Editing a minibinder against DNA polymerase III subunit chi

The target was the chi subunit of DNA polymerase III from Rhodobacterales, or possibly one domain of it. The site was a largely looped surface, flanked by helices, that mixed aromatic and acidic side chains.

Target sequence: MDILFYRLTSSSLEATVTTFAERTLQRGGRMIVRGTGAARLDQLDAHLWAYRDDSFLPHGRDGTHDAEQPVLLTTKAGRPNAAGTVLLVDGARFEADGIDELDRLALIFDGHDAEATQAAREDWKKVTETGQTAVFWAEEDGRWVEKARSG

Starting minibinder, 70 residues: RSKKEILEEILEILAEVMRKLGFSEEEVKEFIKKFRKSAISIEKFLYEYAKNIEIATLKKLKELLRRYQE

In silico complex, binder last:
């Protein structure tokens, strides 16, 4: 499985997460958005409630109904909703445990944040050291473009 | 405002939405019973039927559901 690294420069995290969530639900899958801070996840949650007037994207913050959420926003480890897709956001780090149970793993980081970029470089190295292929995506002219692969 | 009061308002709106969509009274009763037991069933209904619901009504349902889940 390729491990995807998305460097945000012009797109927002909110728009990027929304696109991943829509595509995952369209395929009948489930998703986790794993971050590090409750405040940032609350911002993402607010966006998912409001981003489109004529649709609803089923989602929720972690709490008492985690196993039933199609898109679960959490700071906690694990996959209580049995998600096949995991997005690592807000400085959440790559961990090799359980990746063979996933269909997709993407790390999304702020390209304007030096600390986030350094953490992504460290995780890229960790991915390759575990024998996985890392794939780097960056924005060009409003489009996501594959820029590099490990190996 | 209590979570029970918010849920009852959601269910009243959903029942009317379902009647406008052509559901029978028997179907409305069955779905309302399911919705009372699971907020996820409400989310699934909204995901499936959002494009058939008036925009103002859908926005109100989303606002209430967000408050219900806080």
């Amino acid at each position: 499985m390729d491990i995807l690294f998305y460097r945000l420069t012009s797109s927002s995290l909110e728009a990027t997460v929304t696109t991943f969530a829509e595509r995952t639900l369209q395929r009948g899958g489930r998703m986790i958005v794993r971050g590090t801070g409750a405040a940032r996840l609350d911002q993402l949650d607010a966006h998912l409630w409001a981003y489109r007037d004529d649709s609803f994207l089923p989602h929720g913050r972690d709490g008492t109904h985690d196993a039933e959420q199609p898109v679960l926003l959490t700071t906690k480890a694990g996959r209580p909703n049995a998600a096949g897709t995991v997005l690592l956001v807000d400085g959440a780090r790559f961990e090799a445990d359980g990746i063979d149970e996933l269909d997709r793993l993407a790390l999304i980081f702020d390209g304007h944040d030096a600390e986030a970029t350094q953490a992504a470089r460290e995780d890229w190295k960790k991915v390759t050291e575990t024998g996985q292929t890392a794939v780097f995506w960056a924005e060009e002219d409003g489009r996501w473009v594959e820029k590099a692969r490990s190996g | 405002r209590s979570k029970k009061e918010i849920l009852e308002e959601i269910l009243e709106i959903l029942a009317e939405v379902m009647r406008k969509l052509g559901f029978s009274e028997e179907e409305v009763k069955e779905f309302i019973k399911k919705f009372r037991k699971s907020a996820i069933s409400i989310e699934k209904f909204l995901y499936e039927y959002a494009k058939n619901i008036e925009i103002a009504t859908l926005k109100k349902l989303k606002e209430l559901l967000r408050r219900y889940q806080e």

The binder's third helix lay across target Phe56 and Pro58, while its fourth covered target Trp49 and the loop from Arg52 to Ser55. Every structure and outcome here was computed, and none came from a binding measurement.

1. The first step, A50K, replaced a helix 3 alanine that rested against target Ser55. The calculation strongly disfavored it. No reliable binding mode emerged, probably because a long, charged side chain could not fit where a methyl group had met the loop.

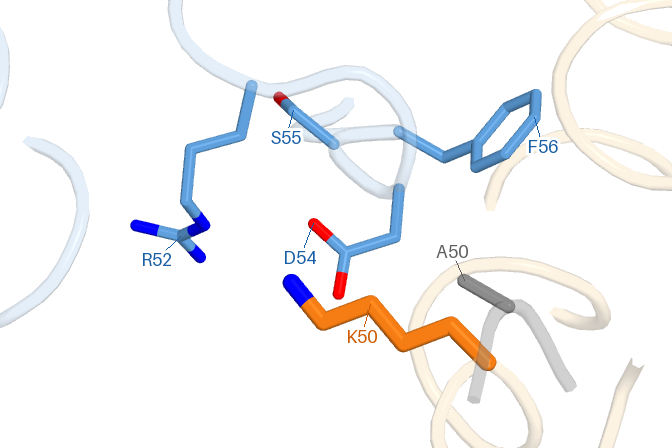
A50K near target Arg52, Asp54, Ser55 and Phe56, with the old side chain gray, the new one orange and the target's residues blue. Only one of the repeated predictions is pictured each time, with dashes for its possible hydrogen bonds; the discussion ignores those that don't recur across predictions.

2. A39P changed a helix 3 alanine with no persistent target contact. The edit was predicted to stabilize the complex and joined the running best. Pro39 made no lasting contact either, though binder Gln69 now met target Trp49. Proline suits the beginning of a helix and may have stiffened this one.

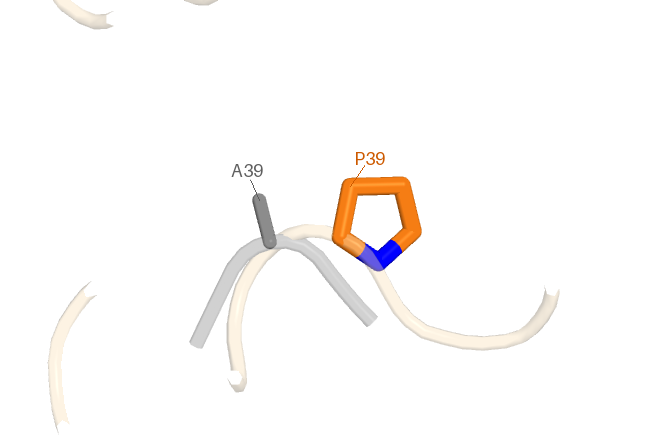
A39P, with no target residue near enough to draw.

3. Y47E+A50I altered the tyrosine lying on target Leu25, Phe56 and Pro58, along with the alanine against target Ser55. The pair was heavily disfavored, and the binder could not be placed reliably. Either a charge on that hydrophobic patch or crowding at the loop could have been responsible.

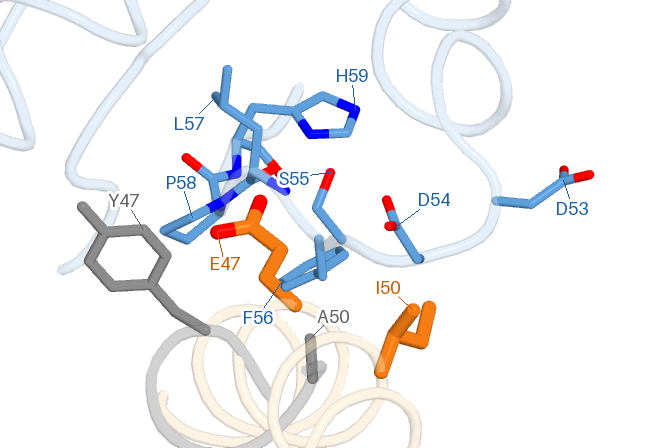
Y47E+A50I laid onto the earlier pose, beside target Asp53 through His59.

4. L58I swapped the helix 4 leucine on target Asp54 and Ser55 for its isomer. A large destabilization was predicted. Ile58 only grazed target Asp53 and Ser55, although binder Leu65 gained target Phe56. Branching nearer the backbone apparently spoiled the fit to the loop.

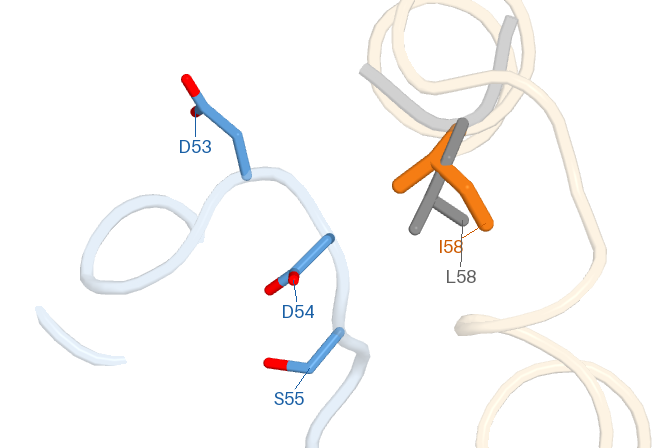
L58I with target Asp53, Asp54 and Ser55.

5. S41A removed the hydroxyl from a helix 3 serine that had no regular partner on the target. The calculation favored it, and it was carried forward with A39P. Ala41 also stayed out of contact, but binder Ser38 gained a hydrogen bond to target Glu68, and binder Pro39 and Lys44 reached target His65 and Pro70, respectively. Binder Tyr47 left target Phe56, and binder Gln69 left target Trp49. Alanine's greater helix propensity may have settled this segment.

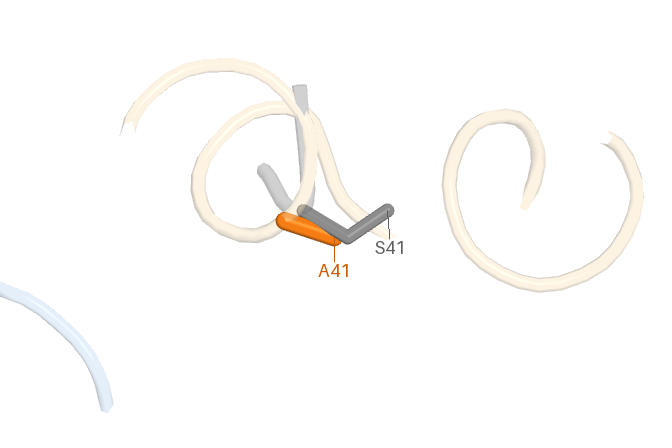
S41A, with no target residue within drawing distance.

6. K62F+L65I changed two residues that leaned on target Trp49. Binder Lys62 also touched target Phe56 and hydrogen-bonded to the target backbone at Trp49, Arg52 and Ser55. The edits were predicted to destabilize the complex severely, leaving no trustworthy pose. Phenylalanine cannot donate those bonds, a plausible cause, though the isoleucine may have contributed.

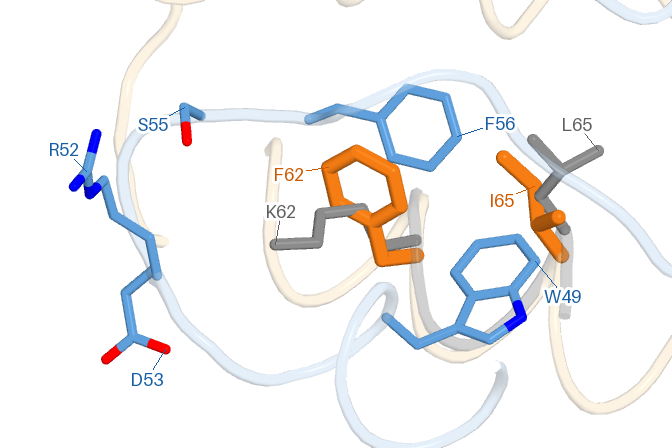
K62F+L65I superimposed on the earlier pose, with target Trp49, Arg52, Ser55 and Phe56.

7. L58D put a carboxylate in place of the leucine against target Asp54 and Ser55. This was strongly disfavored. The binder found no convincing position, presumably because it had traded nonpolar packing for a negative charge beside target Asp53 and Asp54.

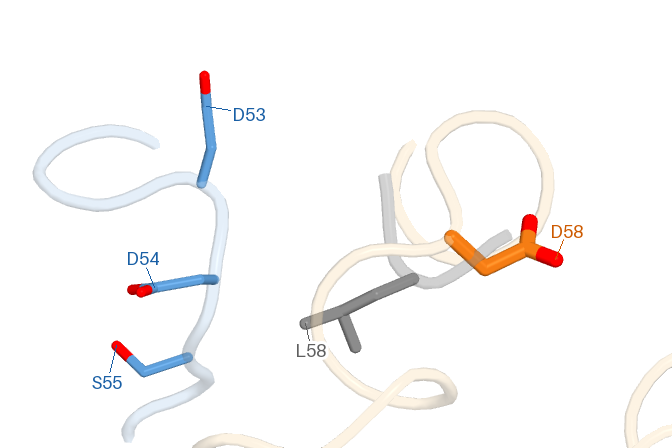
L58D laid onto the earlier pose, near target Asp53, Asp54 and Ser55.

8. E43Q neutralized a helix 3 glutamate that by now lay on target Phe56 and Pro58 and hydrogen-bonded to the backbone of target His59. The calculation disfavored it by a wide margin. Gln43 touched target Trp49 and Pro58 without that bond, and binder Ala50 and Leu58 both left target Ser55. The carboxylate, a stronger acceptor than an amide, may have helped seat the helix.

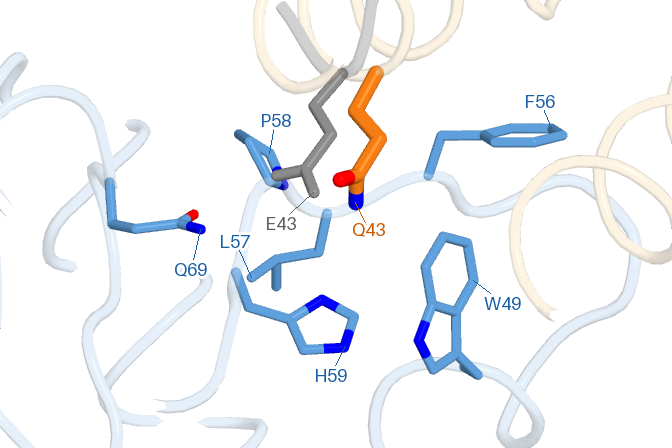
E43Q among target Trp49, Phe56, Pro58 and His59.

9. K51E reversed the charge of a lysine that had begun in a salt bridge with target Asp54 but now only brushed it. The complex was predicted to be less stable. Glu51 remained at the fringe of that aspartate, so repulsion was a likely cause. Binder Glu43 also lost target Pro58.

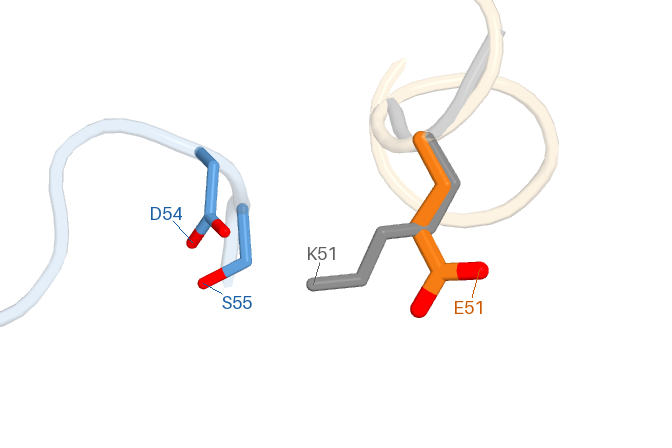
K51E beside target Asp54 and Ser55.

10. S38A+K51S replaced the loop serine bonded to target Glu68 and the lysine near target Asp54. Together they were strongly disfavored. Ala38 held no contact and Ser51 scarcely reached the aspartate, while binder Pro39 left target His65 and binder Glu43 lost its backbone bond. The start of helix 3 seemed to loosen, but neither edit could be blamed alone.

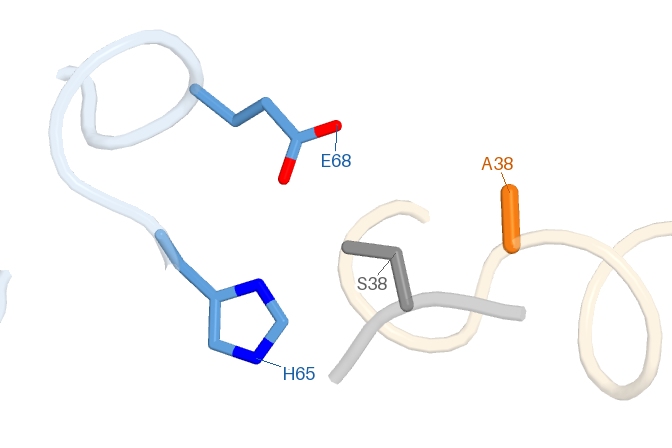
S38A with target His65 and Glu68.

11. K62E reversed the charge of the lysine bonded to the target backbone at Trp49, Arg52 and Ser55. The predicted destabilization was large, and no dependable pose remained. Backbone carbonyl oxygens welcome an ammonium group, whereas a carboxylate offers no donor and probably repelled them.

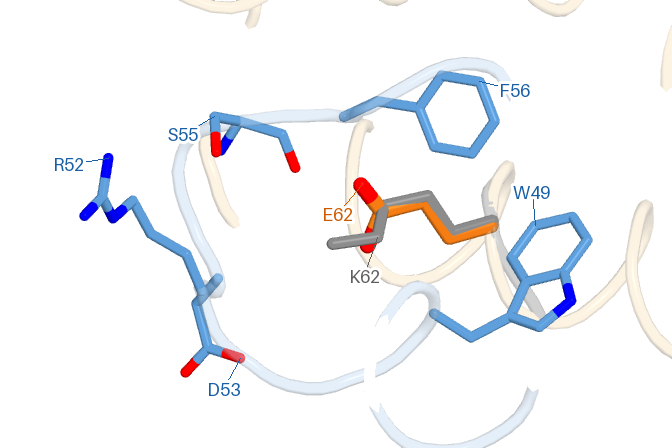
K62E overlaid on the earlier pose, with target Trp49, Arg52, Asp53 and Ser55.

12. I55V+L58I changed two helix 4 residues resting on target Asp54, the leucine also touching target Ser55. The calculation strongly disfavored the combination. Val55 reached target Asp53 as well, but Ile58 merely skimmed the loop, and binder Ala50 lost target Ser55. Since L58I had been costly alone, the valine's own effect remained unclear.

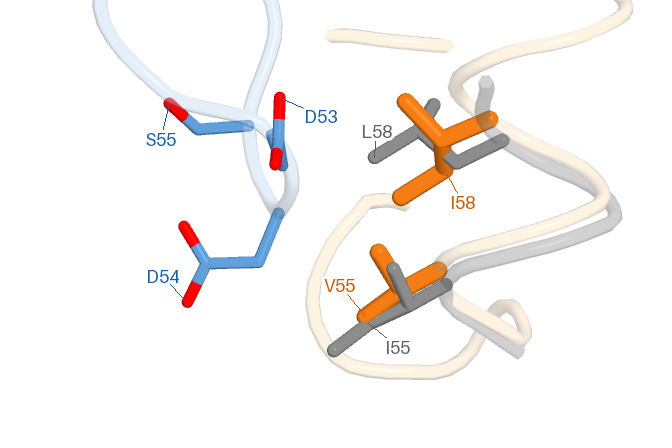
I55V+L58I against target Asp53, Asp54 and Ser55.

13. E43R put a long cation in place of the glutamate contacting target Phe56, Pro58 and His59. It was predicted to destabilize the complex greatly. Arg43 still bonded to the backbone of target His59 but moved its packing to target Trp49, and binder Pro39 and Ile40 left target His65. A backbone bond was apparently not enough without suitable size and charge.

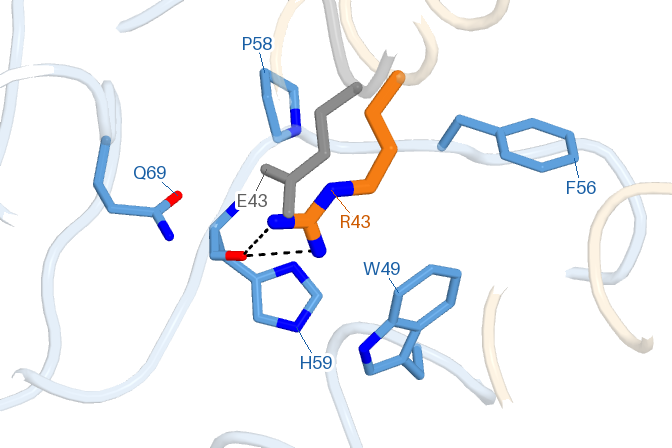
E43R near target Trp49, Phe56, Pro58 and His59.

14. E43Q+A56P changed that same glutamate, bonded to target His59, plus a helix 4 alanine without a stable contact. The pair was disfavored, though less than E43Q alone. This time Gln43 kept the glutamate's contacts, while binder Ser38 lost target Glu68. The proline, still out of contact, seemed to soften the penalty, for reasons the contacts did not reveal.

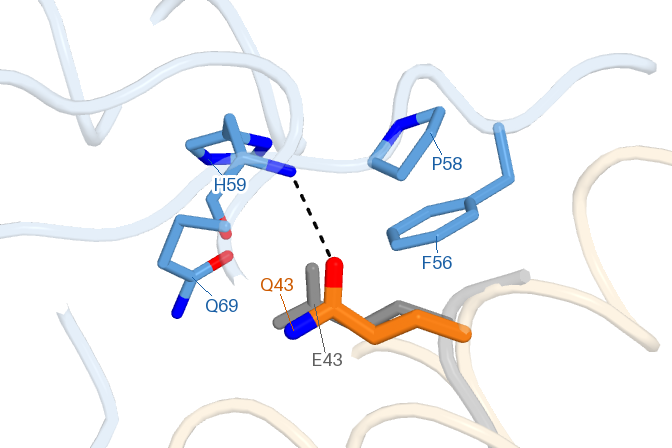
E43Q with target Phe56, Pro58, His59 and Gln69.

15. L58F enlarged the leucine on target Asp54 and Ser55. A large loss of stability was predicted. Phe58 added target Asp53, but binder Leu46, Ala50 and Lys62 lost their packing on target Phe56, Ser55 and Trp49, respectively. The ring probably propped the surfaces apart.

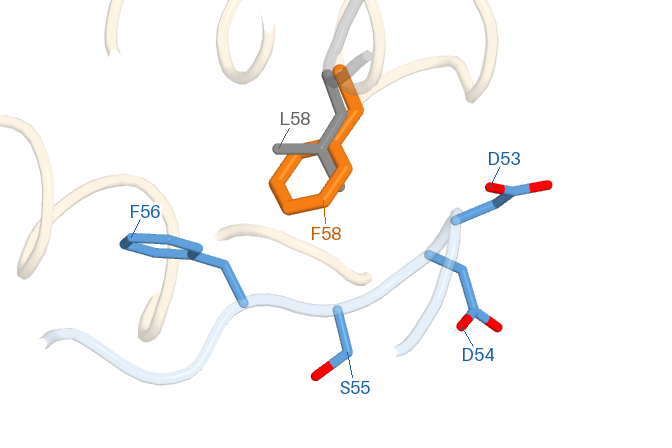
L58F alongside target Asp53 through Phe56.

16. Y47L+K62R replaced the tyrosine on target Leu25 and Pro58 and the lysine holding the target loop's backbone. The calculation weighed heavily against the pair and gave no secure placement. Leucine may have lacked reach, or the broad guanidinium may have fitted poorly among the carbonyls; this step could not separate the two.

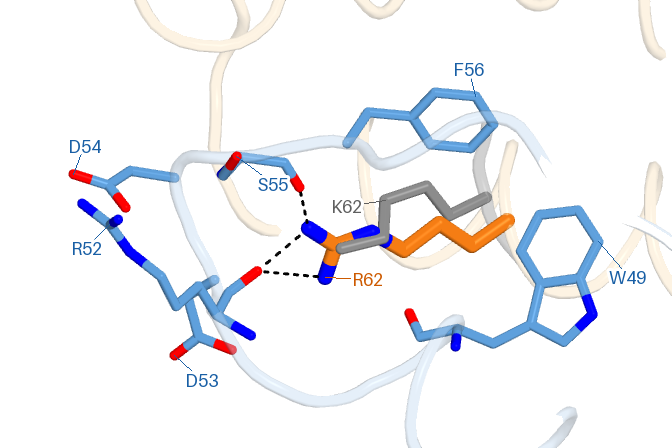
K62R with target Trp49 and Arg52 through Phe56.

17. L65F set an aromatic ring where a leucine had met target Trp49. It was strongly disfavored. Phe65 touched both target Trp49 and Phe56, yet binder Ser38 lost target Glu68, and binder Pro39 and Ile40 lost target His65. Extra bulk here may have tilted the binder away from the far end of the site.

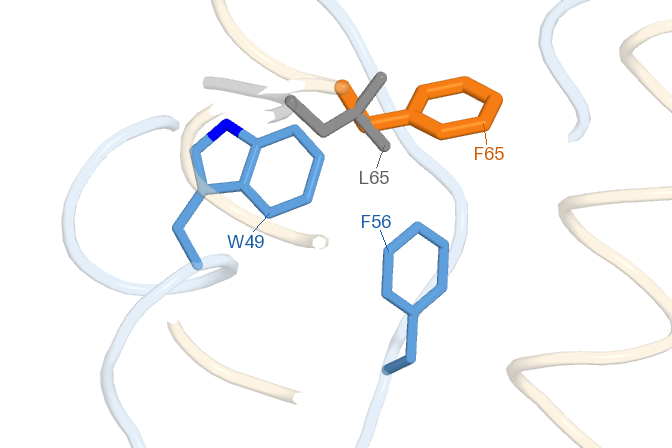
L65F beside target Trp49 and Phe56.

18. L46D+K51N altered the leucine against target Phe56 and the lysine bordering target Asp54. The complex was predicted to be far less stable, with no well-defined arrangement. Burying a carboxylate against a phenyl ring was a likely cost, although the asparagine's share was unknown.

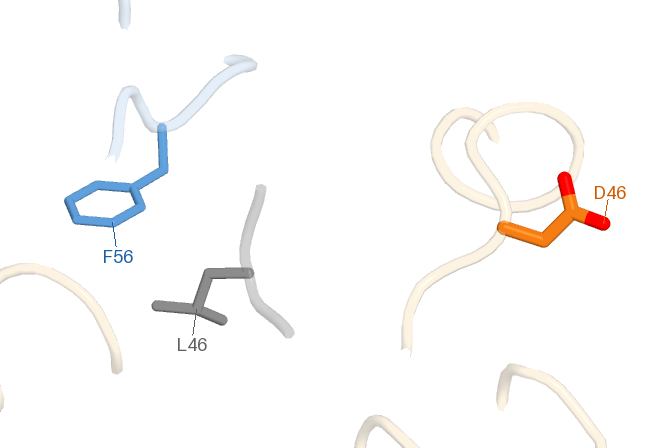
L46D placed on the earlier pose, next to target Phe56.

19. K44L+Q69M replaced a lysine that touched target Pro70 and sat near the like charge of target Arg30, plus a binder glutamine that grazed target Trp49. The calculation favored the pair, and both edits were kept. Leu44 lay on target Pro58, and Met69 made only glancing contact with target Gln69. Binder Glu43 gained a hydrogen bond to target Gln69, while binder Lys59 lost its salt bridge to target Asp53. Exchanging repulsion for nonpolar packing could explain the gain, but neither edit was tested alone.

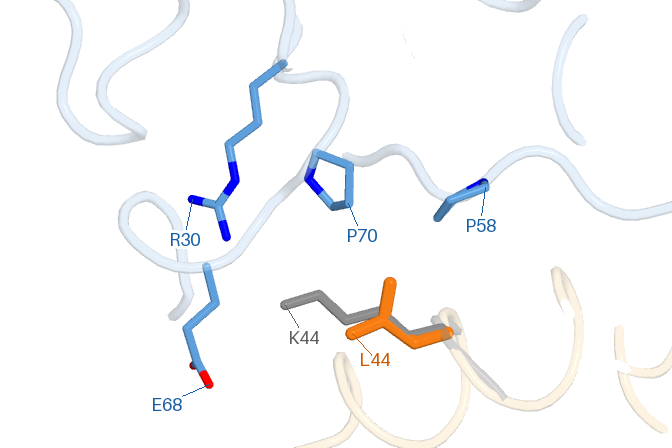
K44L among target Arg30, Pro58, Glu68 and Pro70.

The best design overall carried A39P+S41A+K44L+Q69M. The calculation strongly favored it over the start, and its interface was modelled with confidence.

Final sequence: RSKKEILEEILEILAEVMRKLGFSEEEVKEFIKKFRKSPIAIELFLYEYAKNIEIATLKKLKELLRRYME

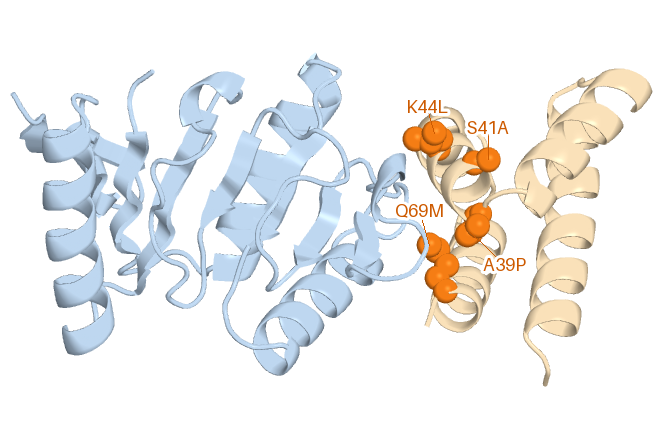
The whole final complex, with the target pale blue, the binder pale orange and the side chains that differ from the start as orange spheres.

On helix 4, the predictions favored a lysine at binder position 62, donating hydrogen bonds to the target backbone at Trp49, Arg52 and Ser55. They preferred leucine at 58, against target Asp54 and Ser55, to isoleucine, phenylalanine or aspartate, and leucine at 65, on target Trp49, to phenylalanine.

On helix 3, they favored glutamate at 43 by the backbone of target His59, a small alanine at 50 against target Ser55, and lysine over glutamate at 51 near target Asp54. Binder Leu46 and Tyr47 covered the hydrophobic patch of target Leu25, Phe56 and Pro58, and binder Ser38, just before the helix, bonded to target Glu68, though these three were only changed in paired edits.

The predicted gains came from around this core: helix-friendly Pro39 and Ala41 in the binder, and nonpolar Leu44 and Met69 taken together. The calculations argued against acids facing the target's acidic loop, charges on its hydrophobic patch, and added bulk where the fit was already close.